An aspartate, flanked by prolines in a short loop between helices, lay at the centre of the site on the target, a bacterial DUF86 domain-containing protein.

Target sequence: MKRNYKLRIQDILDCINIIESYIKGKSENDFYSSYQLQDSVIRRLEIIGEATKNIPEEVRKKYPDLPWKKMAGLRDVVIHDYSEVVEERVWNTITKELPVAKRLIEKIREDLEKSPENLFFTTKF

Starting minibinder, 65 residues: METREERRERLRERLFEEWVDEMDGDRASFEAFARDPEAFATFMYLAVGGDEENFALLLDAFFNQ

This is the structural model for those sequences.
């Protein structure tokens, strides 16, 4: 049976790319002044969280530099404190943390493409 | 007001707590992980939410003995 988390890895990368497109050319003040932009970004973070929940723990342990539990609850992490700092927390997440996480997620995708286990699952034997 | 040294020590303890929470880890596994300096530095950066000043304090705490 083929492991299903490769699609979840791609879902995470797609969401990060979409967030990047949303904020391209935007300043921090542009982000703070647009509830629509904020809501759009938060929706993408929620999708990242859902995709992360479907990544097996054995995969997570192979990449301990990623904060997997934080990513799985990413919407809650950024909006937990219903205060005026929420916008700043979201902005810092998408501009400082996500680029690093993206690189690590791309590494996971690359490793999956080269895995002998992936080859065996593809052939069923 | 928190001194630079107090903040450095607080962040050092927070990093271990983050390892325990994220990886169900312990001191031995933390020390083993710290032997991979690139992965450990990445873990530090994400643990402080990409704050450059706090990241520099963690690097100092672990690599400038």
């Amino acid at each position: 049976m083929k492991r299903n988390y490769k699609l979840r890895i791609q879902d995470i990368l797609d969401c990060i790319n979409i967030i990047e497109s949303y904020i391209k050319g935007k300043s921090e003040n542009d982000f703070y002044s647009s509830y629509q932009l904020q809501d759009s970004v938060i929706r993408r973070l929620e999708i990242i969280g859902e995709a992360t929940k479907n990544i097996p723990e054995e995969v997570r342990k192979k990449y301990p530099d990623l904060p997997w539990k934080k990513m799985a609850g990413l919407r809650d992490v950024v909006i937990h404190d219903y205060s005026e700092v929420v916008e700043e927390r979201v902005w810092n997440t998408i501009t400082k943390e996500l680029p690093v996480a993206k690189r690590l997620i791309e590494k996971i995708r690359e490793d999956l493409e080269k895995s002998p286990e992936n080859l065996f699952f593809t052939t069923k034997f | 007001m928190e001194t630079r040294e107090e903040r450095r020590e607080r962040l050092r303890e927070r990093l271990f707590e983050e390892w325990v929470d994220e990886m169900d880890g312990d001191r031995a596994s933390f020390e083993a992980f710290a032997r991979d300096p690139e992965a450990f530095a990445t873990f530090m950066y994400l643990a402080v939410g990409g704050d450059e000043e706090n990241f520099a304090l963690l690097l100092d705490a672990f690599f400038n003995q």

All structures and binding changes described here were computed, and none was measured in the laboratory.

In the starting model, binder Phe33, Ala39, Thr42 and Phe43 surrounded that aspartate, Asp65, while binder Trp19, Met23 and Phe33 met target Pro64. Binder Glu22 hydrogen-bonded to the backbone of target Trp68, Lys69 and Lys70, and binder Tyr45 and Leu46 reached a neighbouring target helix around Val100. This design served as the first lead.

Due to D21E and Y45L, the predicted interaction was severely undermined. In binder helix 1, Asp21 had formed a backbone hydrogen bond with target Lys69, and in helix 3, Tyr45 had rested on target Val100. The mutant could not be placed reliably on the target, and the effects of the longer acid and the lost ring could not be separated.

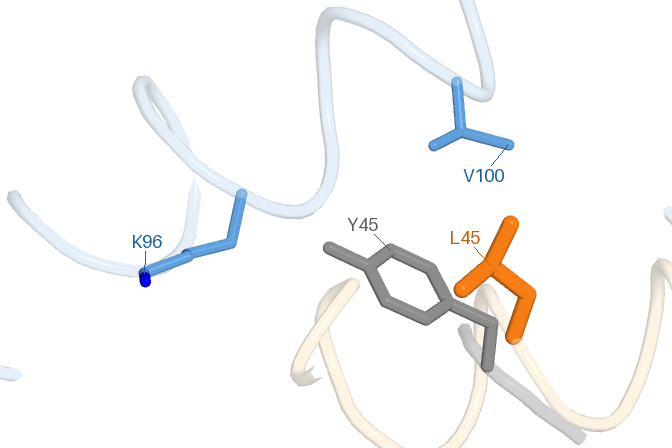
Binder replacement Y45L near target Lys96 and Val100, with the old side chain in gray, the new one in orange and target residues in blue. In every panel, a dashed line is a polar contact in that particular model; the text follows the consensus of the predictions, so the two can differ.

D24N with G49A was predicted to strongly disfavor complex formation. Binder Asp24 had formed a salt bridge with target Lys69, though it also lay near the like-charged Glu57, and binder Gly49 had only grazed target Lys96 and Glu97. No dependable complex emerged. Either loop replacement could have been responsible, one by removing a charge and the other by restricting the backbone.

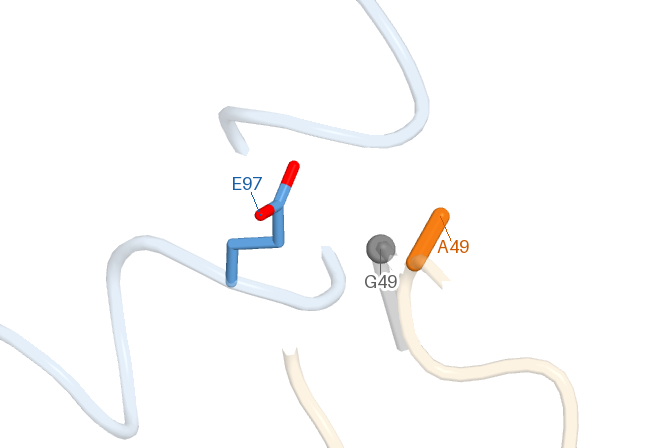
G49A beside target Glu97, with the mutant laid onto the earlier design's pose.

For the binder in complex with the target, F43Y was modelled as a strongly affinity-reducing change. Phe43, in helix 3, had lain against target Asp65, and adding a single hydroxyl left the binding mode unresolved. In these surroundings, the new polar group may have lacked room or a hydrogen-bonding partner.

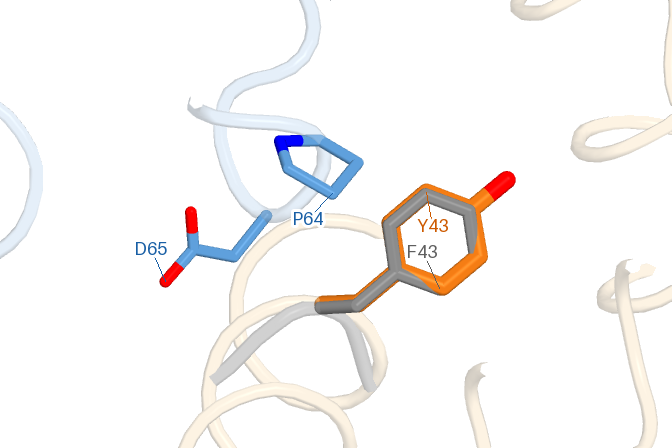
F43Y near target Pro64 and Asp65, with the mutant superimposed on the earlier design's pose.

A39K was expected to strengthen the complex with the target. This helix 3 position touched target Asp65 both before and after the replacement. Lysine plausibly offered more surface and a complementary charge near the carboxylate, although no salt bridge was seen. The mutant became the current lead.

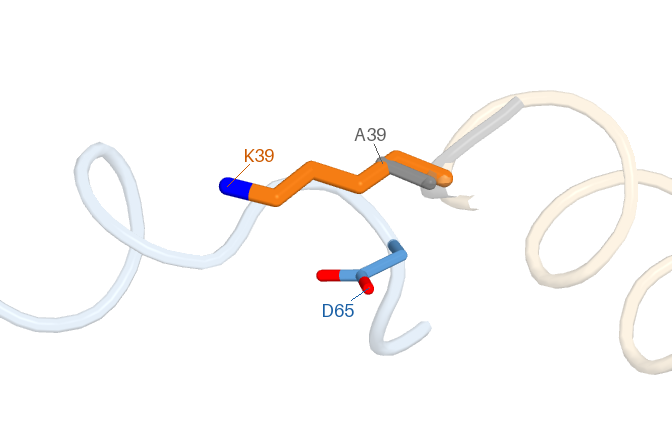
A39K beside target Asp65.

With D21L and F33K, the computed interaction was greatly weakened. Binder Asp21 had hydrogen-bonded with target Lys69, and Phe33, in helix 2, had covered target Pro64 and Asp65. The mutant adopted no credible bound arrangement. A flexible, charged lysine is generally a poor substitute for an aromatic ring against proline, but the leucine may have contributed as well.

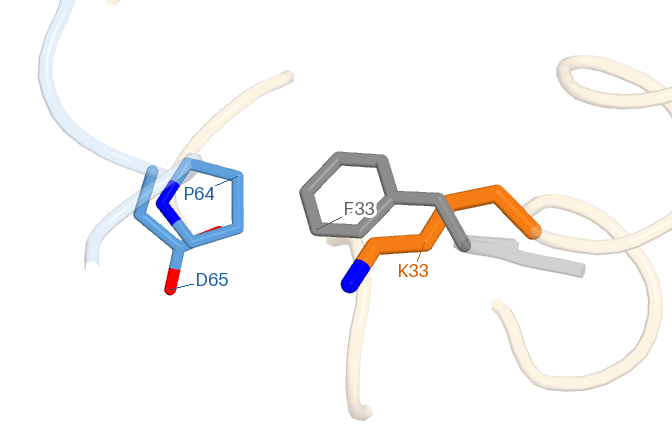
F33K beside target Pro64 and Asp65.

L46I likely disfavored complex formation, and the predicted loss was large. From helix 3, Leu46 had spanned target Pro67 in the loop and Glu97 and Val100 in the adjacent helix. With isoleucine, the binder's position became uncertain. Because the two side chains are equal in size and similarly hydrophobic, shape was the probable cause: branching next to the backbone alters packing and suits a helix less well.

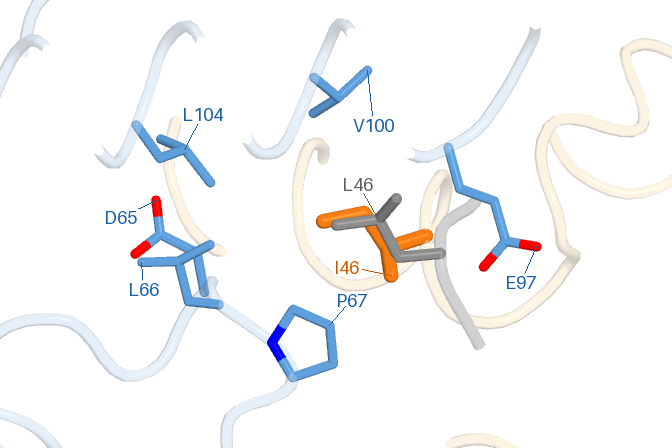
L46I among target Asp65, Leu66, Pro67, Glu97, Val100 and Leu104.

The combination of E22D and F43Y was modelled as a strongly affinity-enhancing change. In helix 1, Glu22 had lain against target Pro67 and Lys69 and bonded to the backbone from Trp68 to Lys70. The shorter Asp22 kept the bonds to Trp68 and Lys69 and nestled against both, at the start of a helix, where exposed amide groups suit a carboxylate. Binder Tyr43 reached target Leu66 and Pro67 as well as Asp65.

Elsewhere, binder Trp19 gained a hydrogen bond to the target Pro64 backbone, binder Asp21 took over from Asp24 in the salt bridge with target Lys69, and binder Thr42 left Asp65. Since F43Y alone had been unfavorable, the tyrosine apparently depended on Asp22, Lys39 or both, perhaps because the shorter acid freed space near Pro67. E22D was not examined alone. Both replacements were carried into the current lead.

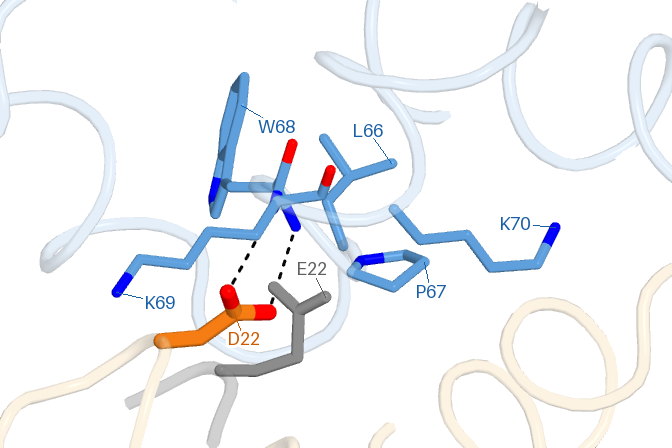
E22D beside the target segment from Leu66 to Lys70.

K39R together with the reversion Y43F was expected to weaken the complex considerably. Binder Arg39 added a salt bridge with target Asp65 and a hydrogen bond to the Lys62 backbone, but Phe43 no longer reached target Leu66 or Pro67. Binder Trp19 lost its bond to Pro64, and binder Asp21 its salt bridge with Lys69. This reversal of the earlier gains suggested a role for the tyrosine hydroxyl, although a cost from arginine could not be excluded.

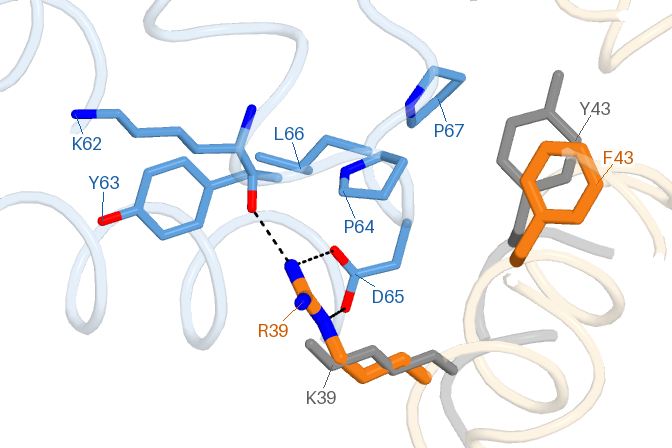
Y43F and K39R along the target segment from Lys62 to Pro67.

After A32E, the predicted interaction was essentially undisturbed. Neither alanine nor glutamate at this helix 2 position made lasting contact with the target, which probably explained the tolerance. A salt bridge appeared between binder Asp24 and target Lys61 without evident benefit, and the current lead was retained.

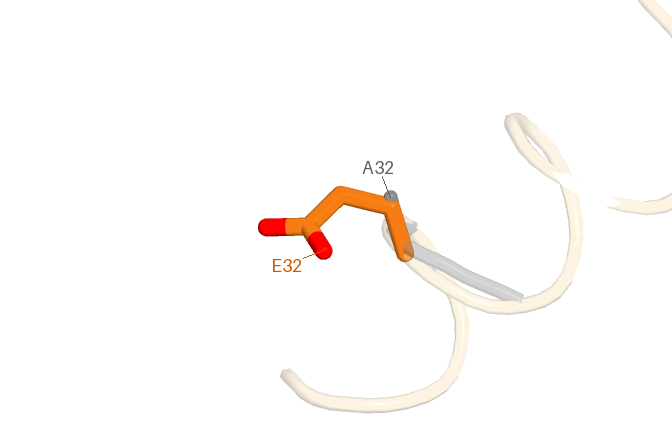
A32E, with no target residue close enough to be drawn.

D21Y with E52L was computed to disfavor complex formation markedly. Binder Tyr21 still leaned on target Lys69 but could not form the salt bridge, and in helix 4, Leu52 gave up the marginal contact of Glu52 with target Lys96. Binder Asp22 also let go of target Trp68, and Trp19 no longer lay against Pro64. A new bond from binder Tyr45 to the Lys96 backbone evidently did not compensate. The lost charge pair was a plausible cause, though neither replacement was isolated.

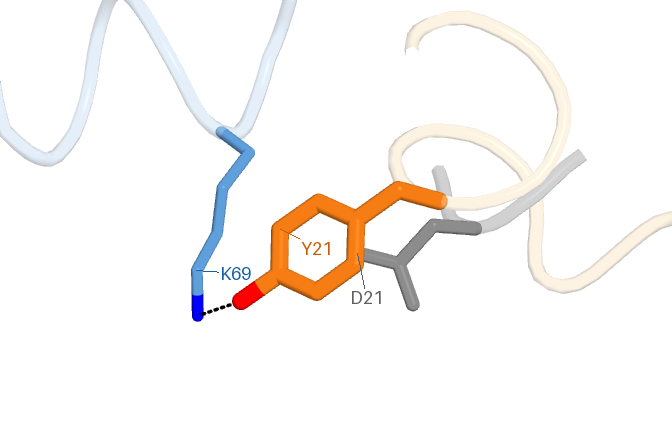
D21Y beside target Lys69.

For the bound minibinder, D21E with K39A was predicted to be sharply affinity-reducing. Binder Asp21 had paired with target Lys69, and binder Lys39 had lain against target Asp65, but the mutant had no well-defined placement. Alanine undid an earlier favorable replacement, while glutamate, despite keeping the charge, may have held it at a less suitable distance.

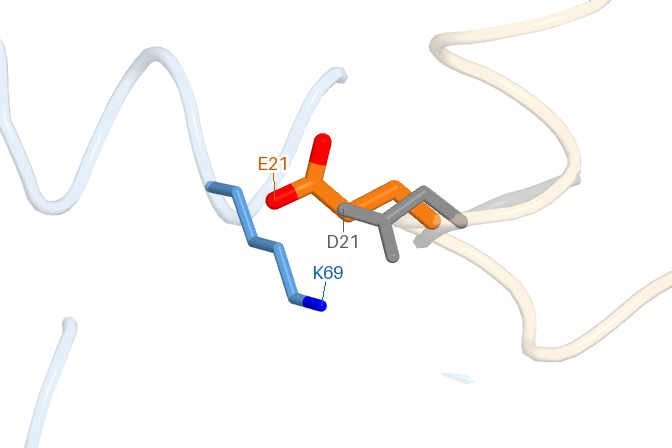
D21E near target Lys69, with the mutant overlaid on the earlier design's pose.

D22N was expected to weaken the complex substantially. Binder Asn22 retained hydrogen bonds to the backbone of target Trp68 and Lys69 and even added one to Leu66. However, binder Trp19 lost its bond to target Pro64, and binder Asp21 disengaged from Lys69. As the amide is nearly the same size as the acid, the result pointed to negative charge, which complements the partial positive charge at the start of a helix.

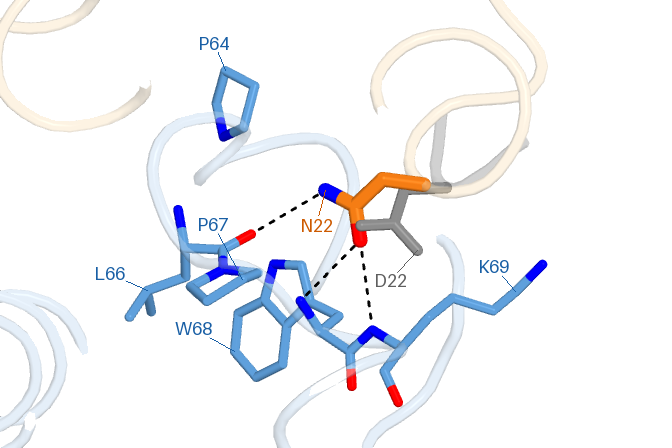
D22N with target Pro64, Leu66, Pro67, Trp68 and Lys69.

Owing to D21L and G50L, the modelled interaction was heavily undermined. Leucine at binder position 21 removed the acid paired with target Lys69, and at position 50 it replaced a loop glycine that had only brushed target Lys96 and Glu97. No reliable complex was obtained, so lost charge pairing and a strained loop both remained possible explanations.

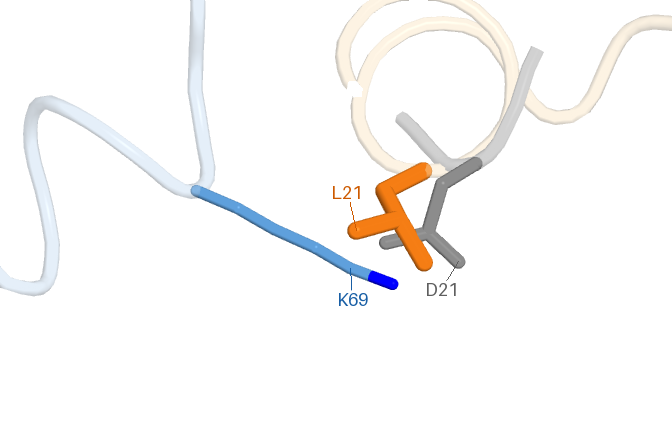
D21L near target Lys69, with the mutant placed on the earlier design's pose.

Y43L likely disfavored complex formation, by a wide predicted margin. Binder Tyr43 had stretched across target Asp65, Leu66 and Pro67, whereas the leucine mutant found no convincing orientation. A shorter aliphatic side chain presumably could not reproduce the ring's broad contact with the loop or its polar tip.

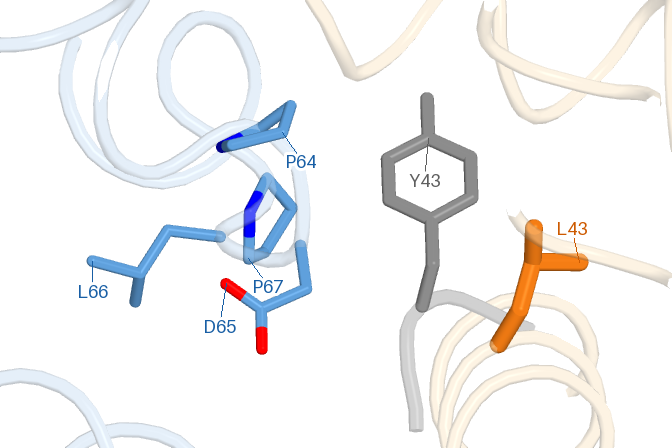
Y43L beside target Pro64, Asp65, Leu66 and Pro67.

In the computed complex, A47Y with G50A was a strongly affinity-reducing change. Ala47, in binder helix 3, had sat just within reach of target Pro67 and Lys70, and binder Gly50 at the fringe of Lys96 and Glu97. The mutant's contacts could not be assigned with confidence. Tyrosine may have crowded the interface, or alanine may have distorted the binder loop.

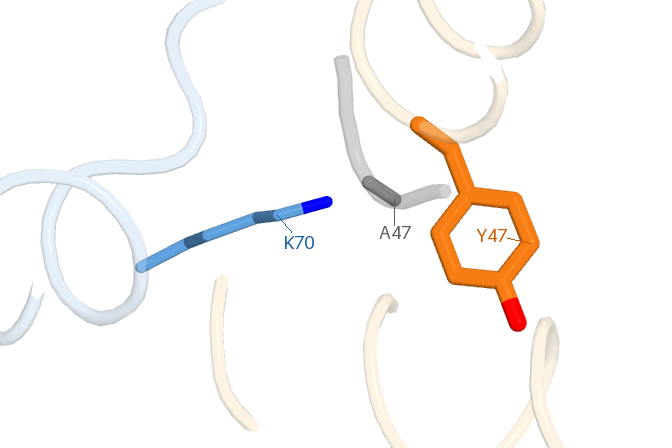
A47Y beside target Lys70.

K39T was expected to weaken the complex with the target. Like lysine, threonine at this binder position touched target Asp65, so the contacts did not explain the difference. Loss of positive charge or side-chain length would fit the preference for lysine over both threonine and alanine. The current lead was kept.

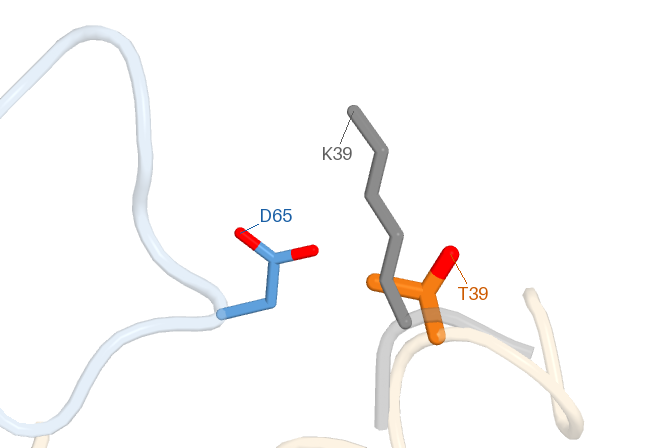
K39T beside target Asp65.

The best design overall carried E22D, A39K and F43Y. Its interface was modelled with confidence, and its predicted binding was far better than that of the starting design.

Final sequence: METREERRERLRERLFEEWVDDMDGDRASFEAFARDPEKFATYMYLAVGGDEENFALLLDAFFNQ

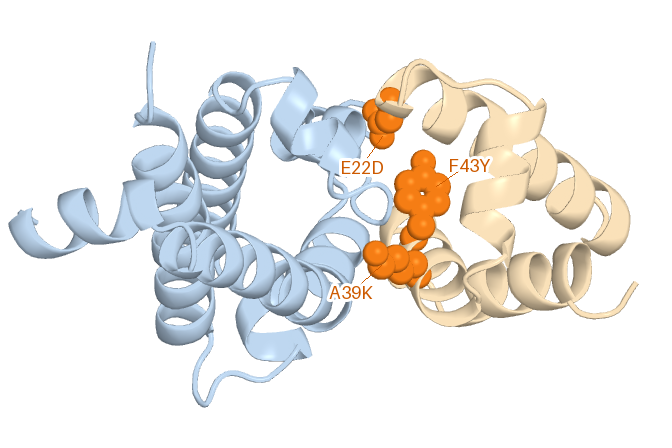
The whole final complex, with the target in pale blue, the binder in pale orange and the side chains that differ from the start as orange spheres.

Taken together, the predictions favored a binder that enclosed the target loop from Pro64 to Pro67 and capped the helix that followed. In binder helix 1, this meant aspartate at position 22 against the backbone of target Trp68 and Lys69, aspartate at 21 paired with Lys69, and the large nonpolar Trp19 and Met23 around Pro64, joined by Phe33 from helix 2. In binder helix 3, it meant lysine at 39 beside target Asp65, Tyr45 on Lys96 and Val100, and leucine at 46 between the target loop and the neighbouring helix. Tyrosine at 43 lay along the loop, but was favored only in the design that also had Asp22 and Lys39.

The predictions argued against a neutral amide at binder position 22, threonine at 39, leucine at 43 and isoleucine at 46. Less certainly, because the evidence came from paired replacements, they also disfavored replacing binder Asp21, Asp24, Phe33 or Tyr45, or adding bulk at Ala47, Gly49 or Gly50. Even conservative replacements carried large predicted costs at this site, and an extra hydrogen bond or salt bridge did not rescue a mutant that lost its other contacts around the loop.